Side-chain replacements in a minibinder against an SseB domain protein

The surface this binder covers is an exposed strand edge, flanked by loops and the end of a helix, on an SseB protein N-terminal domain-containing protein from Geodermatophilaceae. The 77-residue binder pairs its first strand with that edge and lays its second strand and first helix over the surroundings.

Target sequence, possibly one domain of the protein: MSPIRRRGRAGADSTAMPDPESAPVPDVRNRHAQQALAAFEASRDRQHWVLAVRTLLQGRLLTDVTRAVRDPDDGAPFSISGGQATDGSPVAFAYTDLAAVVAHTGVAAPEVVAPTAVGVLDLVTRAPGTGLAVDPAGACLVLGPAELAAVLRGRRNTPVKEALVVGDHELLLRVLGHQLDDDDAVLLEAVTAPREGSPVLTARLPDGRAAALAFTSSLEVEAVLPGSASAVRPLRVFLQRVLDDGRPGLVLDPAGPSATLTPADLRRVLGG

Starting binder: LLNGSIYYVVYFFLEEGVLYAFVPEEVHEIFKELHKEYQREKAKAGSKEEKQKVLRKIANKFAEELRKHGVEPHFVE

Computed backbone of the complex, before any changes:
């Protein structure tokens, strides 16, 4: 699957006296990812790894292009900085914020781009055998090529997760509506076993009723139920089933950023 | 984390696959000069086919220069 690579880089075109330094540096902040990276550095267990990786995938990562060549219009030719992991294997570098770039490179005013984290992972996998090192001078997370492939192979709904991260409920409903006829649009349910008919995890409301529960990725499932299996659900069929079952609503991504959709919200999505 | 000089992961996205290399910083300057040539030639190209020919030409020149510096480029379909 090709990465979603677009001109999300901050490249405001100031006129008059063009200056390479007049372009704004992308304002990327990854505070929750940085906290998760620090927690993983201290623990080095699977659950903290899941939390770190899922949180990184919610946002954007910086790549250092100060001495690189890039072609933002067609994406080729392209280069990003890298180095070697301690086992000698090649890695590309990515960063959670500008301070992380400066700390690693020593360059006071680096030139950066900020693709989606999924886009960075996808780019790195296009050089087989290459890993990714995030924040190499800080709480460094190294994803080897097998881990990168596994993360990218899992089904996900990146546009819905982006809307959840923004926290704009009307945007979320529009994204869901737009995806109803997209065969690739899915949500996941957490299941107790990977076989048909297995019970699914639901969200208990304060009144004791069980809302439907769905996830934008397998990492979101694992974040709340370690070791659980997930079942992939086509979006339109799933949302209709939530209504047909008379559920009081649908909770998305309870590990956060999360949203709760009412039956009225679901009818708007499916009707519009 | 680093075991030596910083290097770059360089990609050319060709119609037939991806040419890539792990390029030491000191060699990466050759890529910058070839990129300038690519931009000039691409600006003259009037079709998608002509732009692909330019990209292949530049990718081949880059691969040749890398081998001169002891760097082996890789290709994957």
């Amino acid at each position: 699957m090709s990465p979603i690579r677009r001109r999300g880089r901050a490249g405001a075109d100031s006129t008059a006296m063009p200056d390479p330094e007049s372009a704004p540096v992308p304002d990327v902040r990854n505070r929750h990812a940085q906290q998760a990276l620090a927690a993983f550095e201290a623990s080095r267990d699977r659950q903290h790894w899941v939390l770190a990786v899922r949180t990184l995938l919610q946002g954007r990562l910086l790549t250092d292009v100060t001495r690189a060549v890039r072609d933002p219009d067609d994406g080729a030719p392209f280069s990003i900085s890298g180095g070697q992991a301690t086992d000698g294997s090649p890695v590309a570098f990515a960063y959670t914020d500008l301070a992380a770039v400066v700390a690693h490179t020593g360059v006071a005013a680096p030139e950066v781009v900020a693709p989606t984290a999924v886009g960075v992972l996808d780019l790195v996998t296009r050089a087989p055998g290459t890993g990714l090192a995030v924040d190499p001078a800080g709480a460094c997370l190294v994803l080897g090529p097998a881990e990168l492939a596994a993360v990218l192979r899992g089904r996900r709904n990146t546009p819905v997760k982006e809307a959840l991260v923004v926290g704009d409920h009307e945007l979320l409903l529009r994204v869901l509506g737009h995806q109803l006829d997209d065969d690739d649009a899915v949500l996941l349910e957490a299941v107790t076993a990977p076989r048909e008919g297995s019970p699914v995890l639901t969200a208990r409301l304060p009144d004791g009723r069980a809302a439907a529960l769905a996830f934008t990725s397998s990492l979101e499932v694992e974040a709340v139920l370690p070791g659980s299996a997930s079942a992939v659900r086509p979006l339109r069929v799933f949302l209709q089933r939530v209504l047909d079952d008379g559920r009081p609503g649908l909770v998305l991504d309870p590990a956060g950023p999360s949203a709760t959709l009412t039956p009225a919200d679901l009818r708007r999505v499916l009707g519009g | 984390l680093l075991n030596g000089s910083i290097y770059y992961v360089v990609y050319f996205f060709l119609e037939e696959g991806v040419l890539y290399a792990f390029v030491p910083e000191e060699v990466h300057e050759i890529f910058k000069e070839l990129h300038k040539e690519y931009q000039r030639e691409k600006a003259k190209a009037g079709s998608k086919e002509e732009k692909q020919k330019v990209l292949r030409k530049i990718a081949n020149k880059f691969a040749e220069e890398l081998r001169k510096h002891g760097v082996e480029p890789h290709f994957v379909e």

All structures and binding outcomes here are computed, not measured. Each design makes one replacement in the reference, the best binder so far, beginning with the starting sequence.

Problem: What happens to binding with threonine in place of Tyr11?

Solution: Predicted binding weakens. This first-strand tyrosine touches the target's Leu123, Arg126 and Ala127 and hydrogen-bonds to the Leu123 backbone. Threonine keeps the strand pairing with target Phe78 but seems too short to reach those residues.

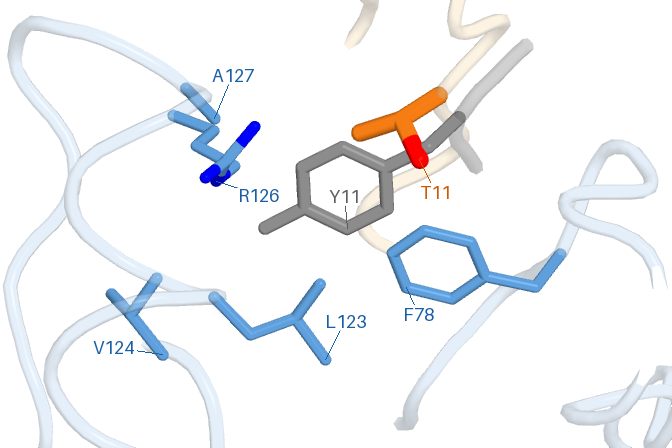
Threonine (new, orange) in place of Tyr11 (old, gray), with target residues in blue, including Phe78, Leu123 and Arg126. The close-ups each come from a single predicted structure, whose polar contacts are dashed; some don't hold up in repeat predictions, and the text doesn't count them.

Problem: Does tyrosine in place of Val9 leave binding unchanged?

Solution: No, modelled binding drops sharply. The first strand still pairs with target Ile80, and tyrosine adds contacts with the target's Val91, Ala92, Ala127 and Thr130. More contact need not help: the ring may crowd a space suited to valine.

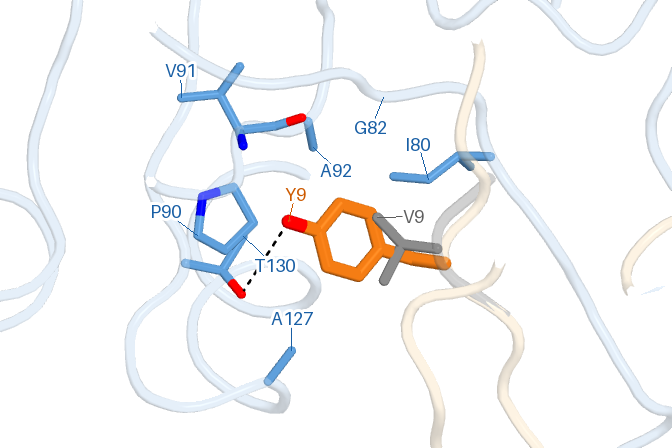
Tyrosine in place of Val9, with target Ile80, Val91, Ala92 and Thr130.

Problem: Does tyrosine in place of Ile6 hurt binding?

Solution: No, the prediction is essentially unchanged, and the reference stays. This loop isoleucine only grazes target Gly82, whereas tyrosine reaches the target's Phe93 and His104. Those added contacts bring no evident benefit.

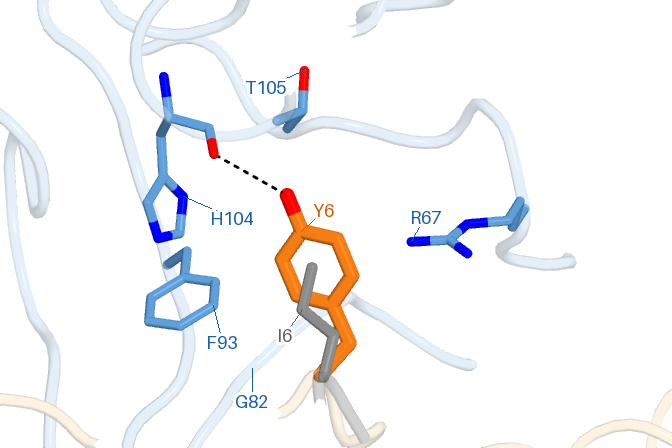
Tyrosine in place of Ile6, with target Gly82, Phe93 and His104.

Problem: What happens if we put tyrosine in place of Phe13?

Solution: Binding is predicted to weaken. The first-strand ring stays against target Arg126 but trades target Ala76 for Phe78. The added hydroxyl may be awkward to accommodate, though the contacts do not settle the cause.

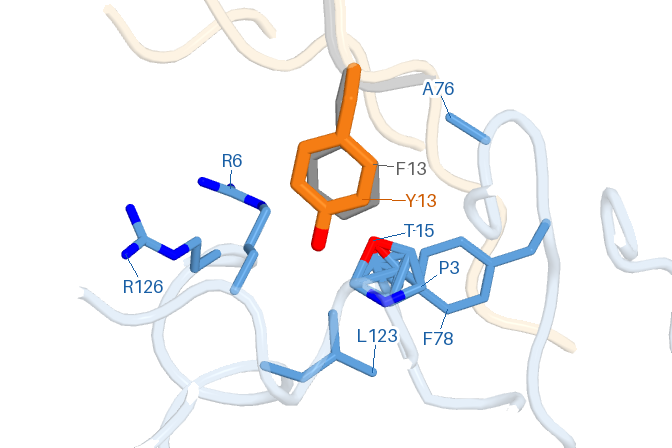
Tyrosine in place of Phe13, with target Ala76, Phe78 and Arg126.

Problem: Is binding unchanged with aspartate in place of Tyr20?

Solution: No, computed binding falls steeply. The second-strand tyrosine rests on the target's Ala127 and Pro128, a nonpolar patch that a short, charged side chain would probably cover poorly. The variant cannot be placed reliably, so its contacts are unknown.

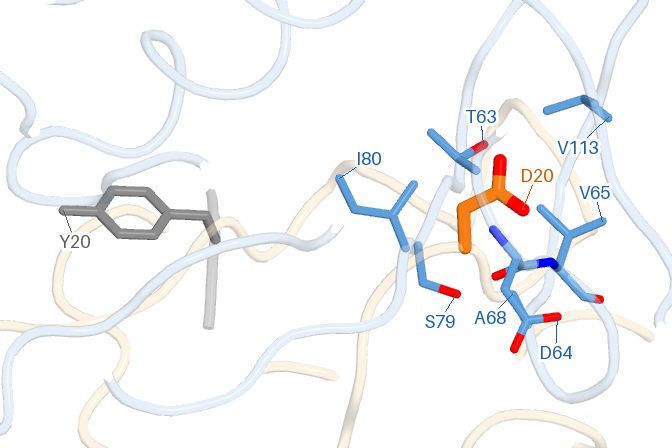
Aspartate in place of Tyr20, overlaid on the reference pose, with target residues including Ala68, Ser79 and Ile80.

Problem: Does lysine in place of Gln39 hurt binding?

Solution: No, it is predicted to help, and this design becomes the reference. On the first helix, glutamine's hydrogen bond to target Asp71 gives way to lysine lying against target Pro72. Positive charge may suit this aspartate-rich loop. Binder Glu29 also gains a salt bridge to target Arg67, so the benefit may be partly indirect.

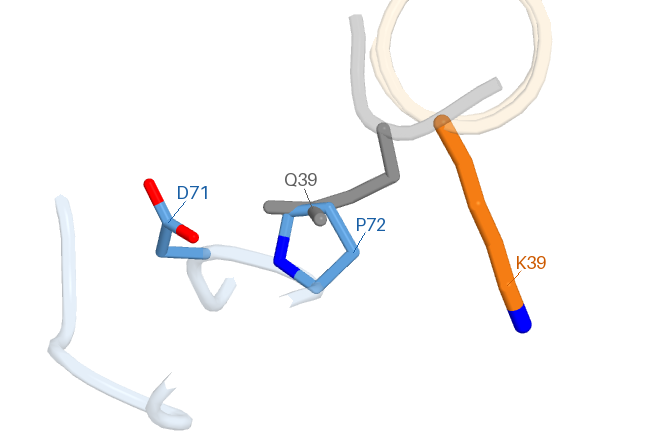
Lysine in place of Gln39, with target Asp71 and Pro72.

Problem: What happens to binding with aspartate in place of Glu25?

Solution: Very little in the prediction, so Glu25 stays. Either acid forms a salt bridge from the first helix to target Arg67, which suggests that the shorter reach is enough.

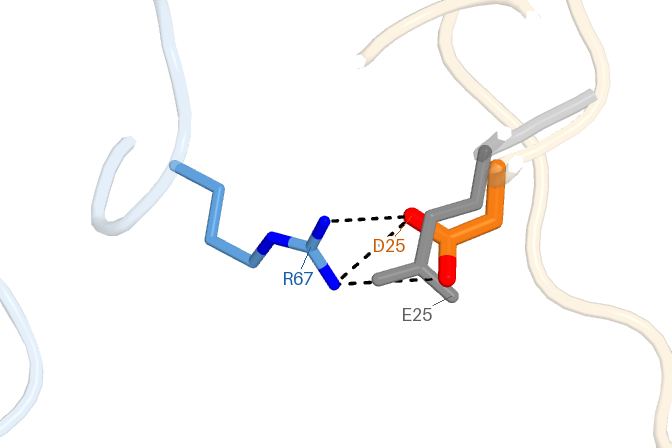
Aspartate in place of Glu25, with target Arg67.

Problem: Does glutamate in place of Val10 leave binding unchanged?

Solution: No, expected binding is far weaker. The first-strand valine sits against target Ser79. Glutamate hydrogen-bonds to that serine, while binder His28 loses its own bond to it. Burying a charge here probably costs more than the new bond returns.

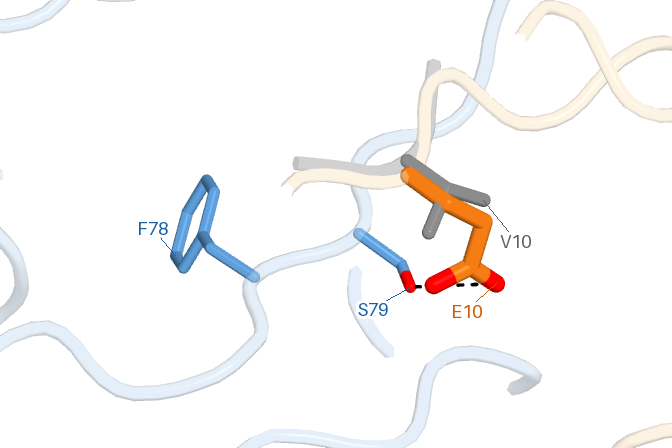
Glutamate in place of Val10, with target Phe78 and Ser79.

Problem: Does threonine in place of His28 hurt binding?

Solution: Yes, predicted binding suffers badly. Histidine reaches from the first helix to hydrogen-bond with target Ser79, while threonine merely brushes target Arg67. Binder Glu29 also loses its salt bridge, and both losses plausibly contribute.

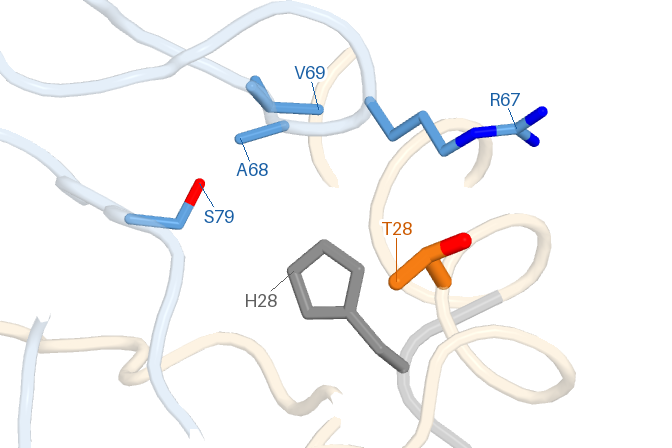
Threonine in place of His28, with target Arg67 and Ser79.

Problem: What happens if we use aspartate in place of Asn3?

Solution: Modelled binding is roughly the same, so Asn3 stays. The loop asparagine hydrogen-bonds to target Gln84, and aspartate holds the same partner through a backbone bond, perhaps making the side chain's charge unimportant.

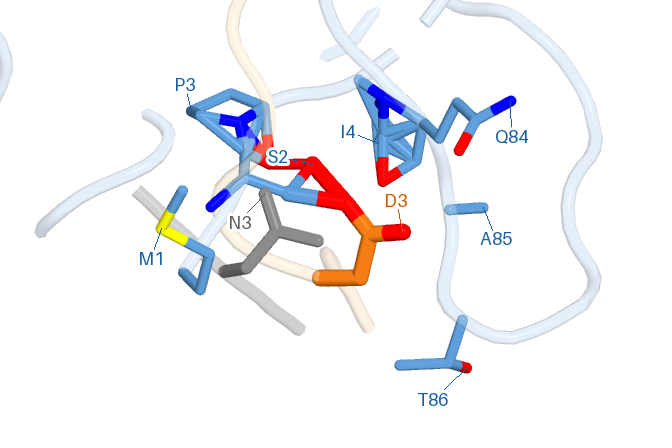
Aspartate in place of Asn3, with target Gln84, Ala85 and Thr86.

Problem: Does tryptophan in place of Tyr8 leave binding unchanged?

Solution: No, predicted binding goes up, and this design, which retains Lys39, becomes the reference. Tryptophan keeps the first-strand tyrosine's contacts with the target's Arg67, Ser79 and Ser81 and adds Ala68 and Ile80. Its larger ring system appears to cover this surface more fully.

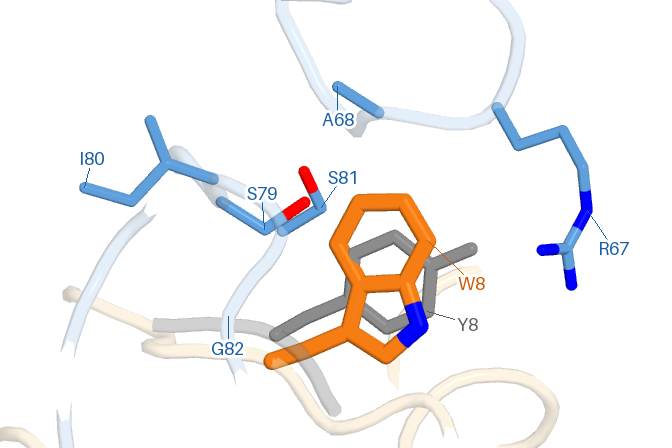
Tryptophan in place of Tyr8, with target Arg67, Ala68, Ser79, Ile80 and Ser81.

Problem: Does lysine in place of Phe22 hurt binding?

Solution: Yes, computed binding is much weaker. The second-strand ring lies on the target's Gly83, Gln84 and Pro90. Of these, lysine keeps only Pro90, adding hydrogen bonds to target Thr130 and the Pro128 backbone. These apparently cannot make up for the lost aromatic packing.

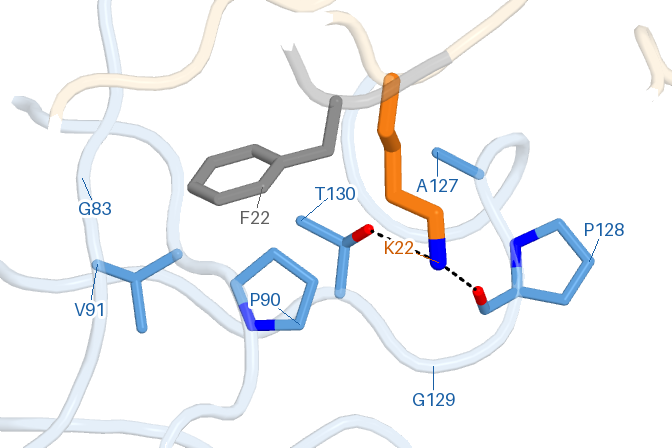
Lysine in place of Phe22, with target Gly83, Pro90, Pro128 and Thr130.

Problem: What happens to binding with isoleucine in place of Val18?

Solution: It is predicted to weaken greatly. The second-strand valine scarcely meets target Arg126, while isoleucine presses against it. Binder Tyr11 meanwhile loses packing with the target's Phe78, Ile80 and Arg126, so one extra carbon may disturb an important neighbour.

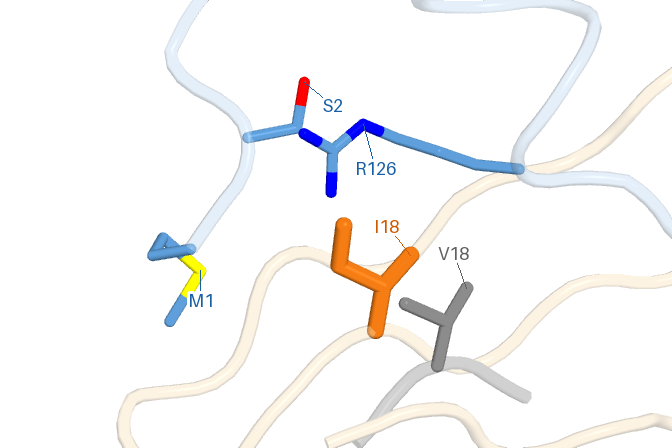
Isoleucine in place of Val18, with target Arg126.

Problem: Does tyrosine in place of Phe31 leave binding unchanged?

Solution: Yes, the prediction hardly moves, and Phe31 stays. From the first helix, either ring covers the target's Val69, Pro77, Phe78 and Ser79. Tyrosine's extra hydrogen bond to the Phe78 backbone may only repay the cost of taking its hydroxyl out of water.

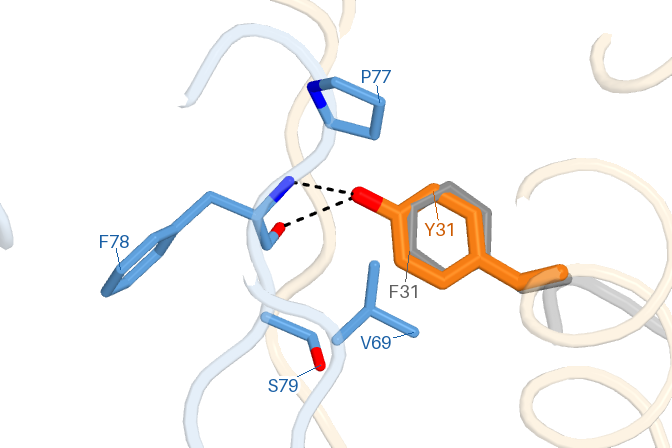
Tyrosine in place of Phe31, with target Val69, Pro77, Phe78 and Ser79.

The best design in the series carries lysine in place of Gln39 and tryptophan in place of Tyr8. It is predicted to bind far better than the start, with a confidently modelled interface.

Final binder: LLNGSIYWVVYFFLEEGVLYAFVPEEVHEIFKELHKEYKREKAKAGSKEEKQKVLRKIANKFAEELRKHGVEPHFVE

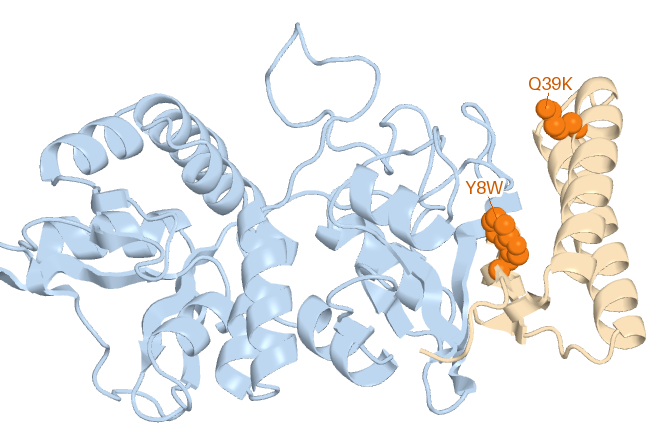
The final complex, with the target pale blue, the binder pale orange, and binder Trp8 and Lys39 as orange spheres.

What, then, does this target want? The predictions favor a binder strand paired with the target's Phe78, Ile80 and Gly82, surrounded by aromatic side chains: the binder's Trp8, Tyr11, Phe13, Tyr20 and Phe22. Among these rings, binder positions 9, 10 and 18 fare better with compact valines. On the first helix, the predictions favor histidine at 28, facing target Ser79, and lysine at 39, beside the target's acidic loop. Either acid serves at 25, phenylalanine or tyrosine serves at 31, and loop positions 3 and 6 tolerate the replacements tried.

The predictions argue against extra bulk at binder positions 9 and 18, the charges tried at 10, 20 and 22, shortening to threonine at 11 and 28, and a ring hydroxyl at 13. Even a new hydrogen bond is no assurance of better predicted binding when it displaces an existing bond or nonpolar contact.